# Fitting a two-helix minibinder to the loops of flavodoxin

A tryptophan flanked by glycines stands out on the surface of our target, a flavodoxin from Bacillota. Its broad ring sits among loops rich in small residues, which leave stretches of backbone open to a partner. The binder is a 65-residue miniprotein. All structures and binding outcomes here come from computation, and none has been measured.

Target sequence: MVEIVYWSGTGNTEAMASVIEKAVKDEGKEVECVCFENTDADSVAAHDVIIMGCPAMGAEVLEETVVQPFFDELKGKLSGKKVGLFGSYGWGTGEWMENWVAAVKEAGAVFIDPAVIVNGAPEDITDCTALGKAAAALA

Starting binder: SRIRRLEYRIVYVRTDLAYNEMLFEGLVRAGKATPEEREAYERPKRSYEAALARLEAELAEARAQ

The binder's first helix runs past the target's E37 and W7 and along the loop from P55 to A59. Its second helix meets the target's T10, G90 and that tryptophan, W91. Each design is made from the best one so far, called the reference, and compared with it.

## The tryptophan and the acidic edge

What does Y41L do in the binder's second helix? It is predicted to impair binding severely. Y41 rests against the target's W91 and also hydrogen-bonds to it through the backbone. With leucine, the model cannot place the binder reliably, so there are no new contacts to inspect. Leucine has the same backbone atoms, which suggests that the aromatic side chain matters.

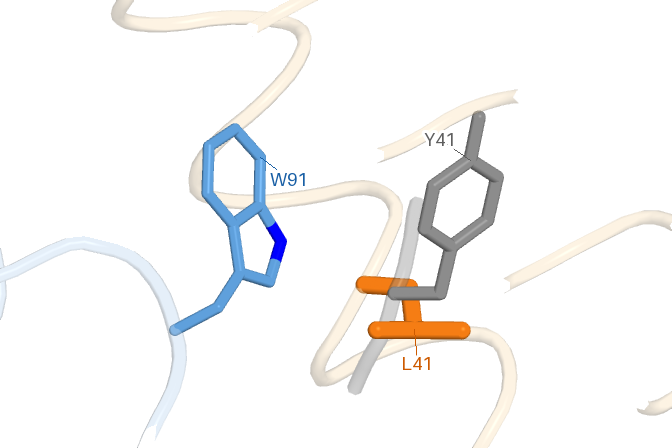
Y41L beside the target's W91, with the old side chain in gray, the new one in orange and the target in blue. Here and below, any dashes link polar atoms that lie close in one sampled model; the text counts only contacts that most of the models share.

How about R5S, near the start of the first helix? This design is far more likely to bind, by the model, and becomes the reference. R5 leans on the target's E37, whereas serine hydrogen-bonds to it. The binder's Y12 also gains contact with the target's A56, although binder R9 loses its salt bridge to E37. A short hydrogen-bond donor may fit this edge more easily than a long arginine.

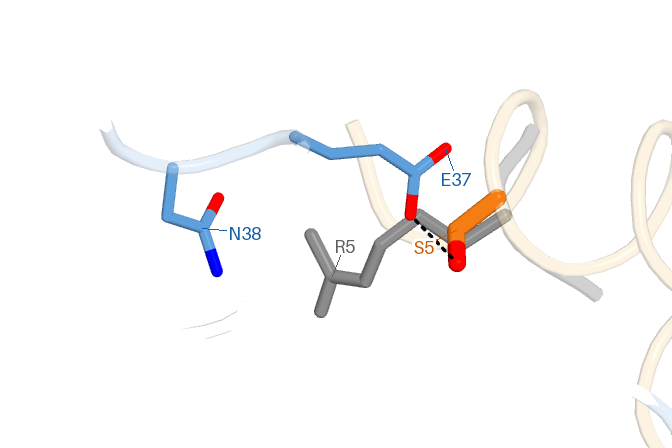
R5S with the target's E37 and N38.

## Between the methionine loop and the tryptophan

What happens with T15F and Y19M in the first helix, plus A40G in the second? Together they are predicted to destabilize the complex, and are dropped. Position 15 moves from the target's M57 to G58, position 19 leaves G58 and A59 for W91, and position 40 grazes N119 instead of W91. The whole binder shifts, and its S5 loses the hydrogen bond to E37. No single mutation can be blamed.

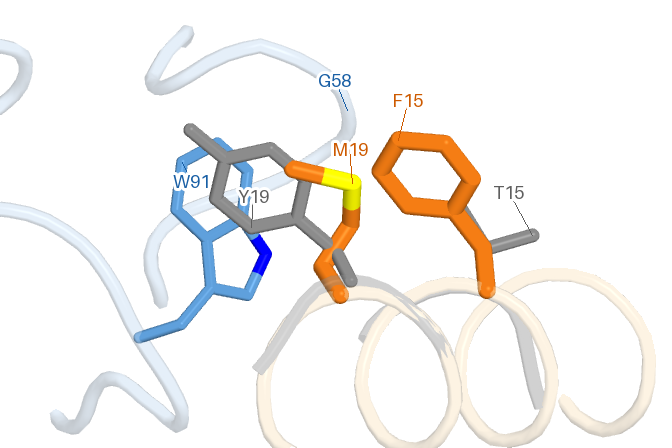
Y19M and T15F near the target's G58 and W91, with the old binder laid onto the new pose.

How does D16Q fare in the middle of the first helix? By the model, the design is far less likely to bind. D16 hydrogen-bonds to the backbone of the target's G58 and touches W91, while the glutamine version yields no dependable arrangement of the complex. The side chain grows longer and loses its charge, but the contacts cannot tell us why this is so costly here.

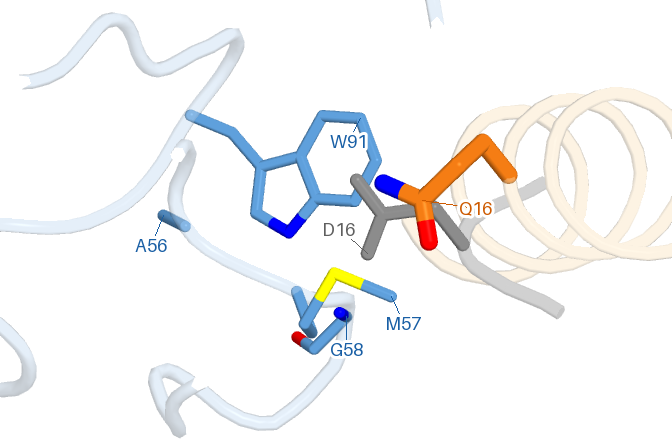
D16Q among the target's A56, M57, G58 and W91.

And N20G, one turn further along? It is predicted to improve binding and is carried forward. N20 lies against the target's W91, which glycine only brushes. Elsewhere, the binder's Y8 gives up the target's V66 and gains W7 and a hydrogen bond to E63. Glycine usually costs a helix some stability, so the benefit may come from leaving more room around the tryptophan.

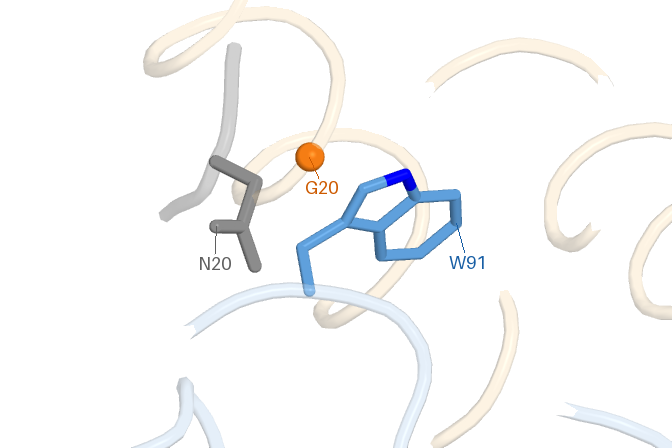
N20G next to the target's W91.

## Along the face of the first helix

What follows from R9Y? The complex is predicted to be strongly destabilized. R9 hydrogen-bonds to the backbone of the target's S8 and G9, while tyrosine settles against W7 instead. The binder's Y12 also loses its contact with the target's P55 and its hydrogen bond to A56. A rigid ring at position 9 may disturb the seating of this neighbor.

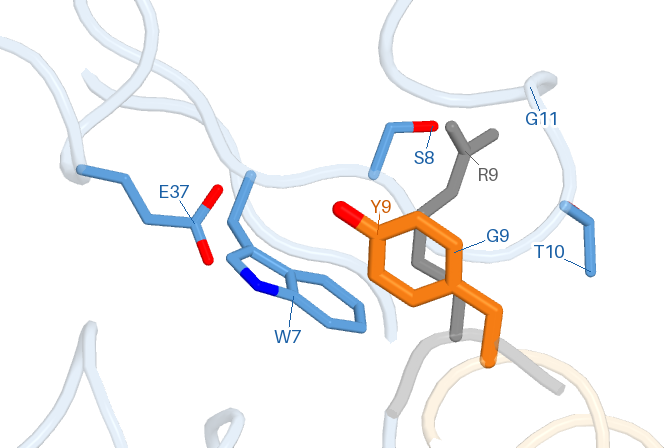
R9Y beside the target's W7 through G11 and E37.

What if Y8L and D16W are combined with R54L in the second helix? The prediction is a large impairment of binding. L8 still touches the target's T65 but lacks the tyrosine's hydrogen bonds to E63 and T65. W16 spreads over the target from A56 to G58 and Y89 to W91, without the hydrogen bond to G58. L54 loses the arginine's bond to the T10 backbone. The added surface seems not to repay the lost polar contacts, though the mutations' effects cannot be separated.

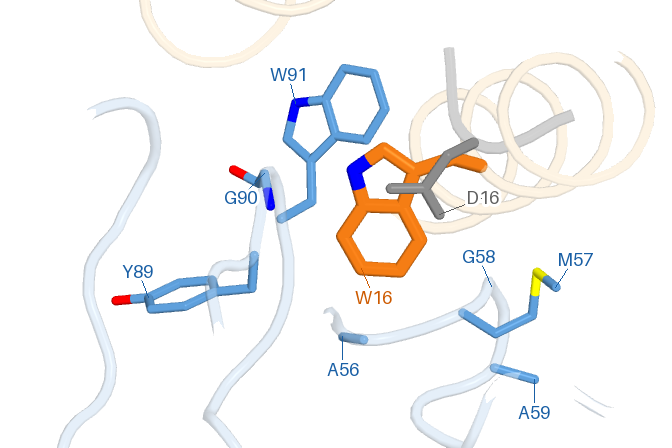
D16W between the target's A56 through A59 and Y89 through W91.

What does Y19M do alone? It makes the design less likely to bind, by the model. Y19 covers the target's G58 and A59, whereas methionine reaches only G58. Further away, the binder's Y8 loses the target's T65, and Y12 loses W7. A flat ring plausibly covers this shallow stretch of loop better than a flexible chain.

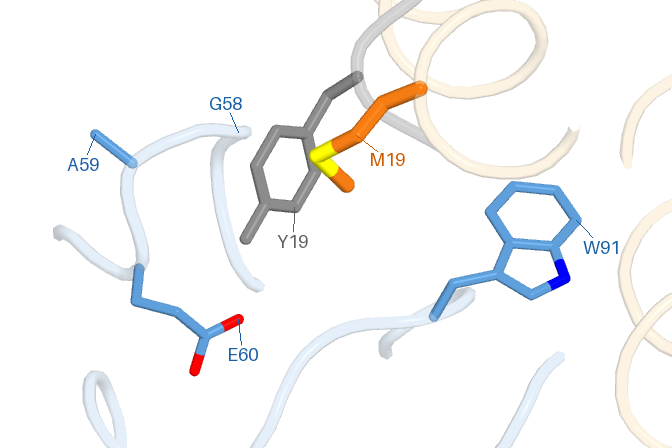
Y19M with the target's G58, A59, E60 and W91.

What about Y8R and D16E, together with S47E in the second helix? This set is predicted to stabilize the complex, and all three enter the reference. R8 trades the tyrosine's contacts with the target's W7, E63 and T65 for a salt bridge to E37 and contact with V66. E16 keeps the hydrogen bond to G58 and also reaches M57, while position 47 stays at the fringe near the target's N12. Charge pairing and longer reach could each help, but this design isolates neither.

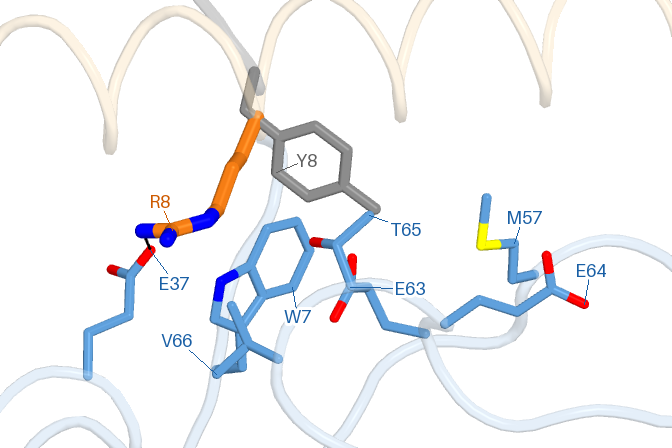
Y8R amid target residues including W7, E37, E63, T65 and V66.

## Around the target's W7 and E37

How does the new reference respond to R8L? Predicted binding is essentially unchanged, so R8 stays. Leucine touches the target's T65 in place of E37 and V66, and the binder's S5 also loses its hydrogen bond to E37. The salt bridge from position 8 therefore appears dispensable in this setting.

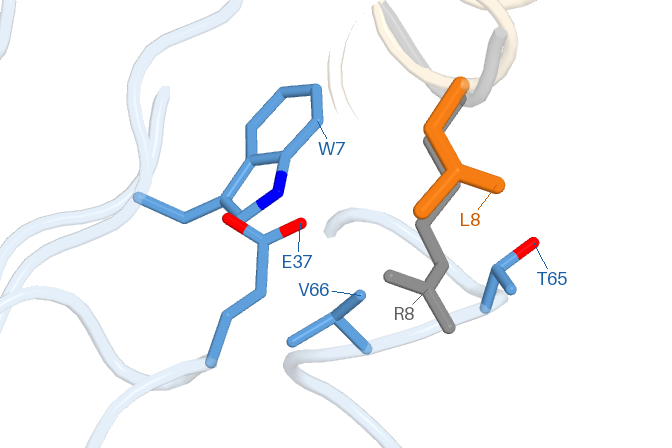
R8L with the target's W7, E37, T65 and V66.

What comes of reversing the neighboring charge with R9E? The design is about as likely to bind as the reference, by the model, and is not adopted. Glutamate stays against the target's G9 but gives up the arginine's contact with W7 and hydrogen bond to the S8 backbone. Losing that bond is thus unlikely to explain the earlier R9Y result by itself.

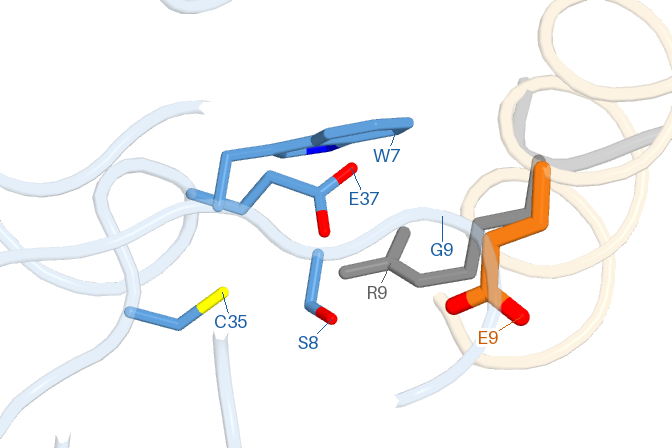
R9E near the target's W7, S8, G9, C35 and E37.

And R9N with E16I, plus R43S in the second helix? These are predicted to destabilize the complex greatly. N9 retains only the target's G9, I16 leaves M57 and the G58 backbone for W91, and S43 loses the arginine's hydrogen bond to N119. The binder's Y12 also loses its bond to A56. Since R9E sheds the same position 9 contacts harmlessly, the other losses are the likelier cause, though none is tested alone.

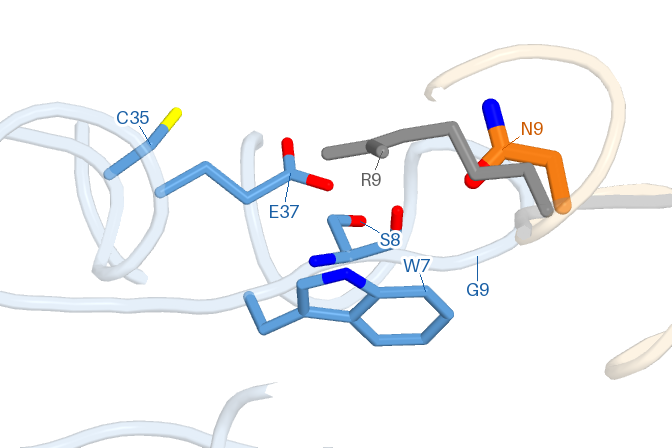
R9N near the target's W7, S8, G9, C35 and E37.

## The backbone at G58 and G90

What does E16Q do in the first helix? It is predicted to improve binding, giving a new reference. Both side chains touch the target's M57 and hydrogen-bond to the G58 backbone, and the binder's S5 loses its bond to E37, so the contacts do not explain the gain. Removing a negative charge near an acidic target might help. Yet glutamine fares very poorly in the earlier D16Q design, so any advantage seems to depend on the intervening mutations at positions 8, 20 and 47.

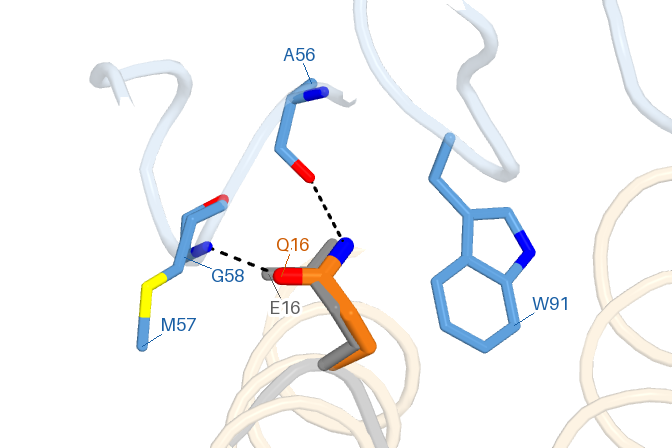
E16Q among the target's A56, M57, G58 and W91.

What is the effect of Y48F in the second helix? The predicted stability of the complex holds about level, and the reference keeps Y48. Phenylalanine lies against the target's T10, G90 and W91 just as tyrosine does, lacking only the hydrogen bond to the G90 backbone. The hydroxyl apparently adds little to what the ring provides.

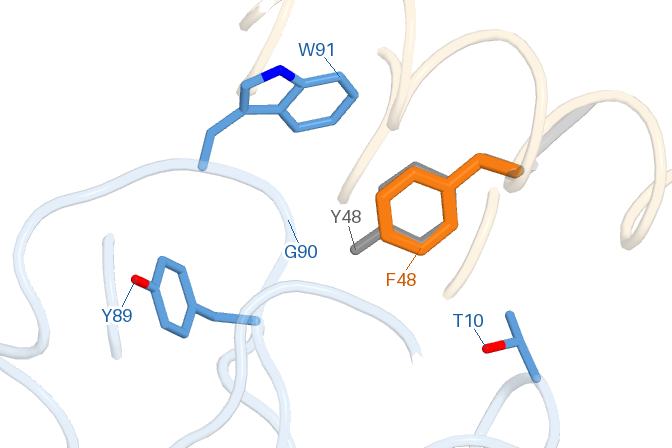
Y48F with the target's T10, Y89, G90 and W91.

Back in the first helix, how does Q16F fare? By the model, it leaves the design much less likely to bind. Phenylalanine touches the target's A56, M57, G58, G90 and W91, but its side chain cannot hydrogen-bond to G58. The binder's T15 also loses M57. This single mutation supports what the designs containing W16 and I16 suggest: hydrophobic bulk is a poor substitute for a polar partner to this backbone.

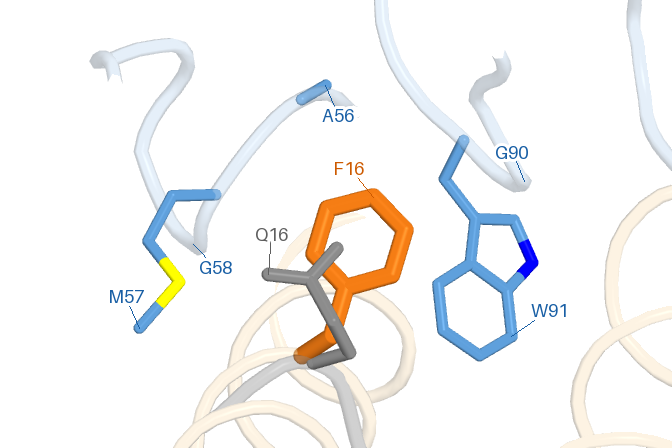
Q16F among the target's A56, M57, G58, G90 and W91.

## The flanks of the first helix

What happens when R8K, R9E and L23H come together? Binding is predicted to be sharply impaired. K8 keeps the salt bridge to the target's E37 but loses V66. E9 gives up W7, the S8 backbone and the salt bridge that R9 makes to E37 in this reference, and H23 loses the leucine's glancing contact with W91. The binder's Y12 again loses its hydrogen bond to A56. R9E alone is neutral in an earlier reference, so the cost may lie in its companions, the combination or the changed background.

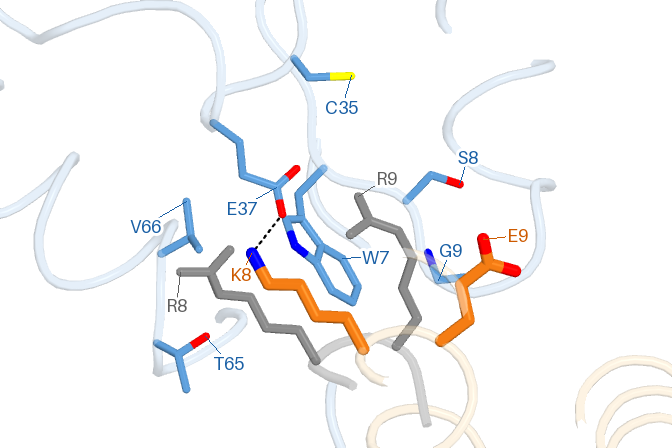
R9E and R8K with target residues including W7, S8, G9, E37 and V66.

How does Y19M behave in the current reference? It is predicted to destabilize the complex here too. Methionine again keeps the target's G58 and loses A59, and the binder's K45 comes away from W91. The same outcome in different backgrounds strengthens the case that tyrosine suits this loop.

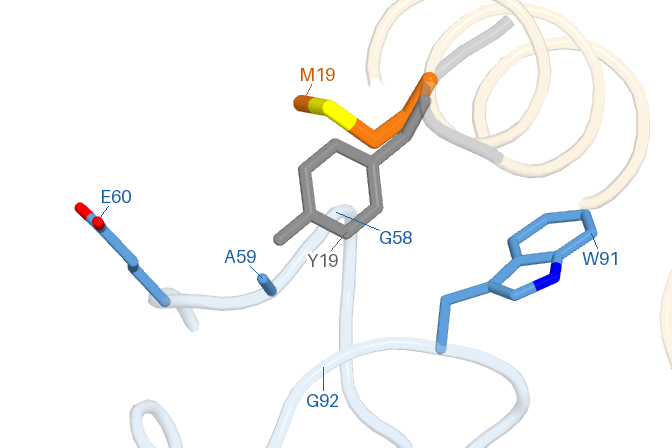
Y19M beside the target's G58, A59, E60, W91 and G92.

What about G20M next door? The model makes this design less likely to bind, so glycine stays. Methionine presses against the target's W91, as the binder's L23 now does too. However, the binder's A40 and Y41 lose their backbone hydrogen bonds to W91, and P44 loses contact with it. Filling this space seems to compete with the second helix for the tryptophan, in keeping with the benefit of N20G.

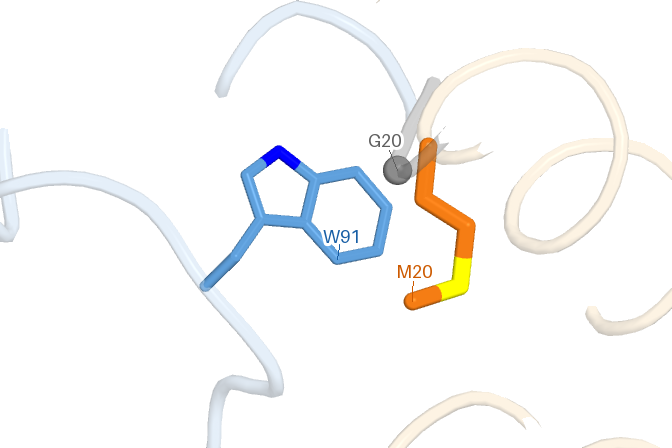
G20M next to the target's W91.

## What this surface asks of a binder

The best design overall is the reference produced by E16Q. Relative to the start it carries R5S, Y8R, D16Q, N20G and S47E. It is far more likely to bind, by the model, and its interface is predicted with confidence.

Final binder: SRIRSLERRIVYVRTQLAYGEMLFEGLVRAGKATPEEREAYERPKREYEAALARLEAELAEARAQ

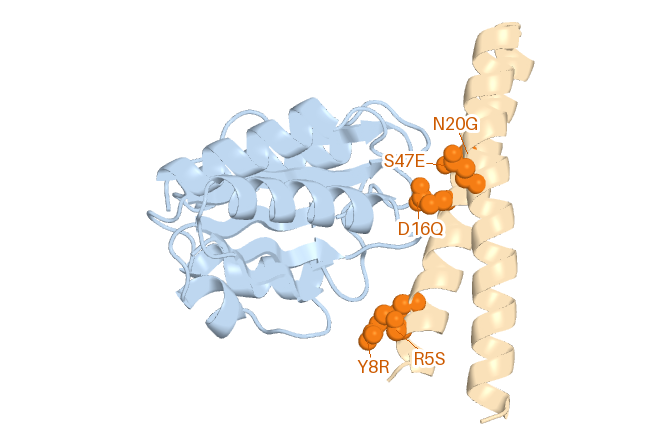
The final complex, with the target in pale blue, the binder in pale orange and side chains that differ from the start as orange spheres.

Around the target's W91, the predictions favor a cradle formed by the binder's Y41, P44, K45 and Y48, with backbone hydrogen bonds from A40 and Y41. Position 41 strongly prefers tyrosine to leucine, position 48 accepts tyrosine or phenylalanine, and position 20 does best with glycine, which leaves the tryptophan room.

Along the methionine loop, they favor tyrosine at binder position 19 and a polar side chain at 16 that hydrogen-bonds to the target's G58 backbone. Glutamine serves best there, but only in the later background. The binder's Y12 is never mutated, yet it looks central: it spans the target's W7, G9, P55 and M57, and every design seen to lose its hydrogen bond to A56 is predicted to bind much less well.

Near the target's E37, the predictions prefer serine to arginine at binder position 5, and tolerate leucine at 8 or glutamate at 9 as single mutations. They disfavor tyrosine at 9, hydrophobic bulk at 16, and methionine at 19 or 20. On these loops, modelled binding appears to depend more on well-placed rings and backbone hydrogen bonds than on touching as much of the target as possible.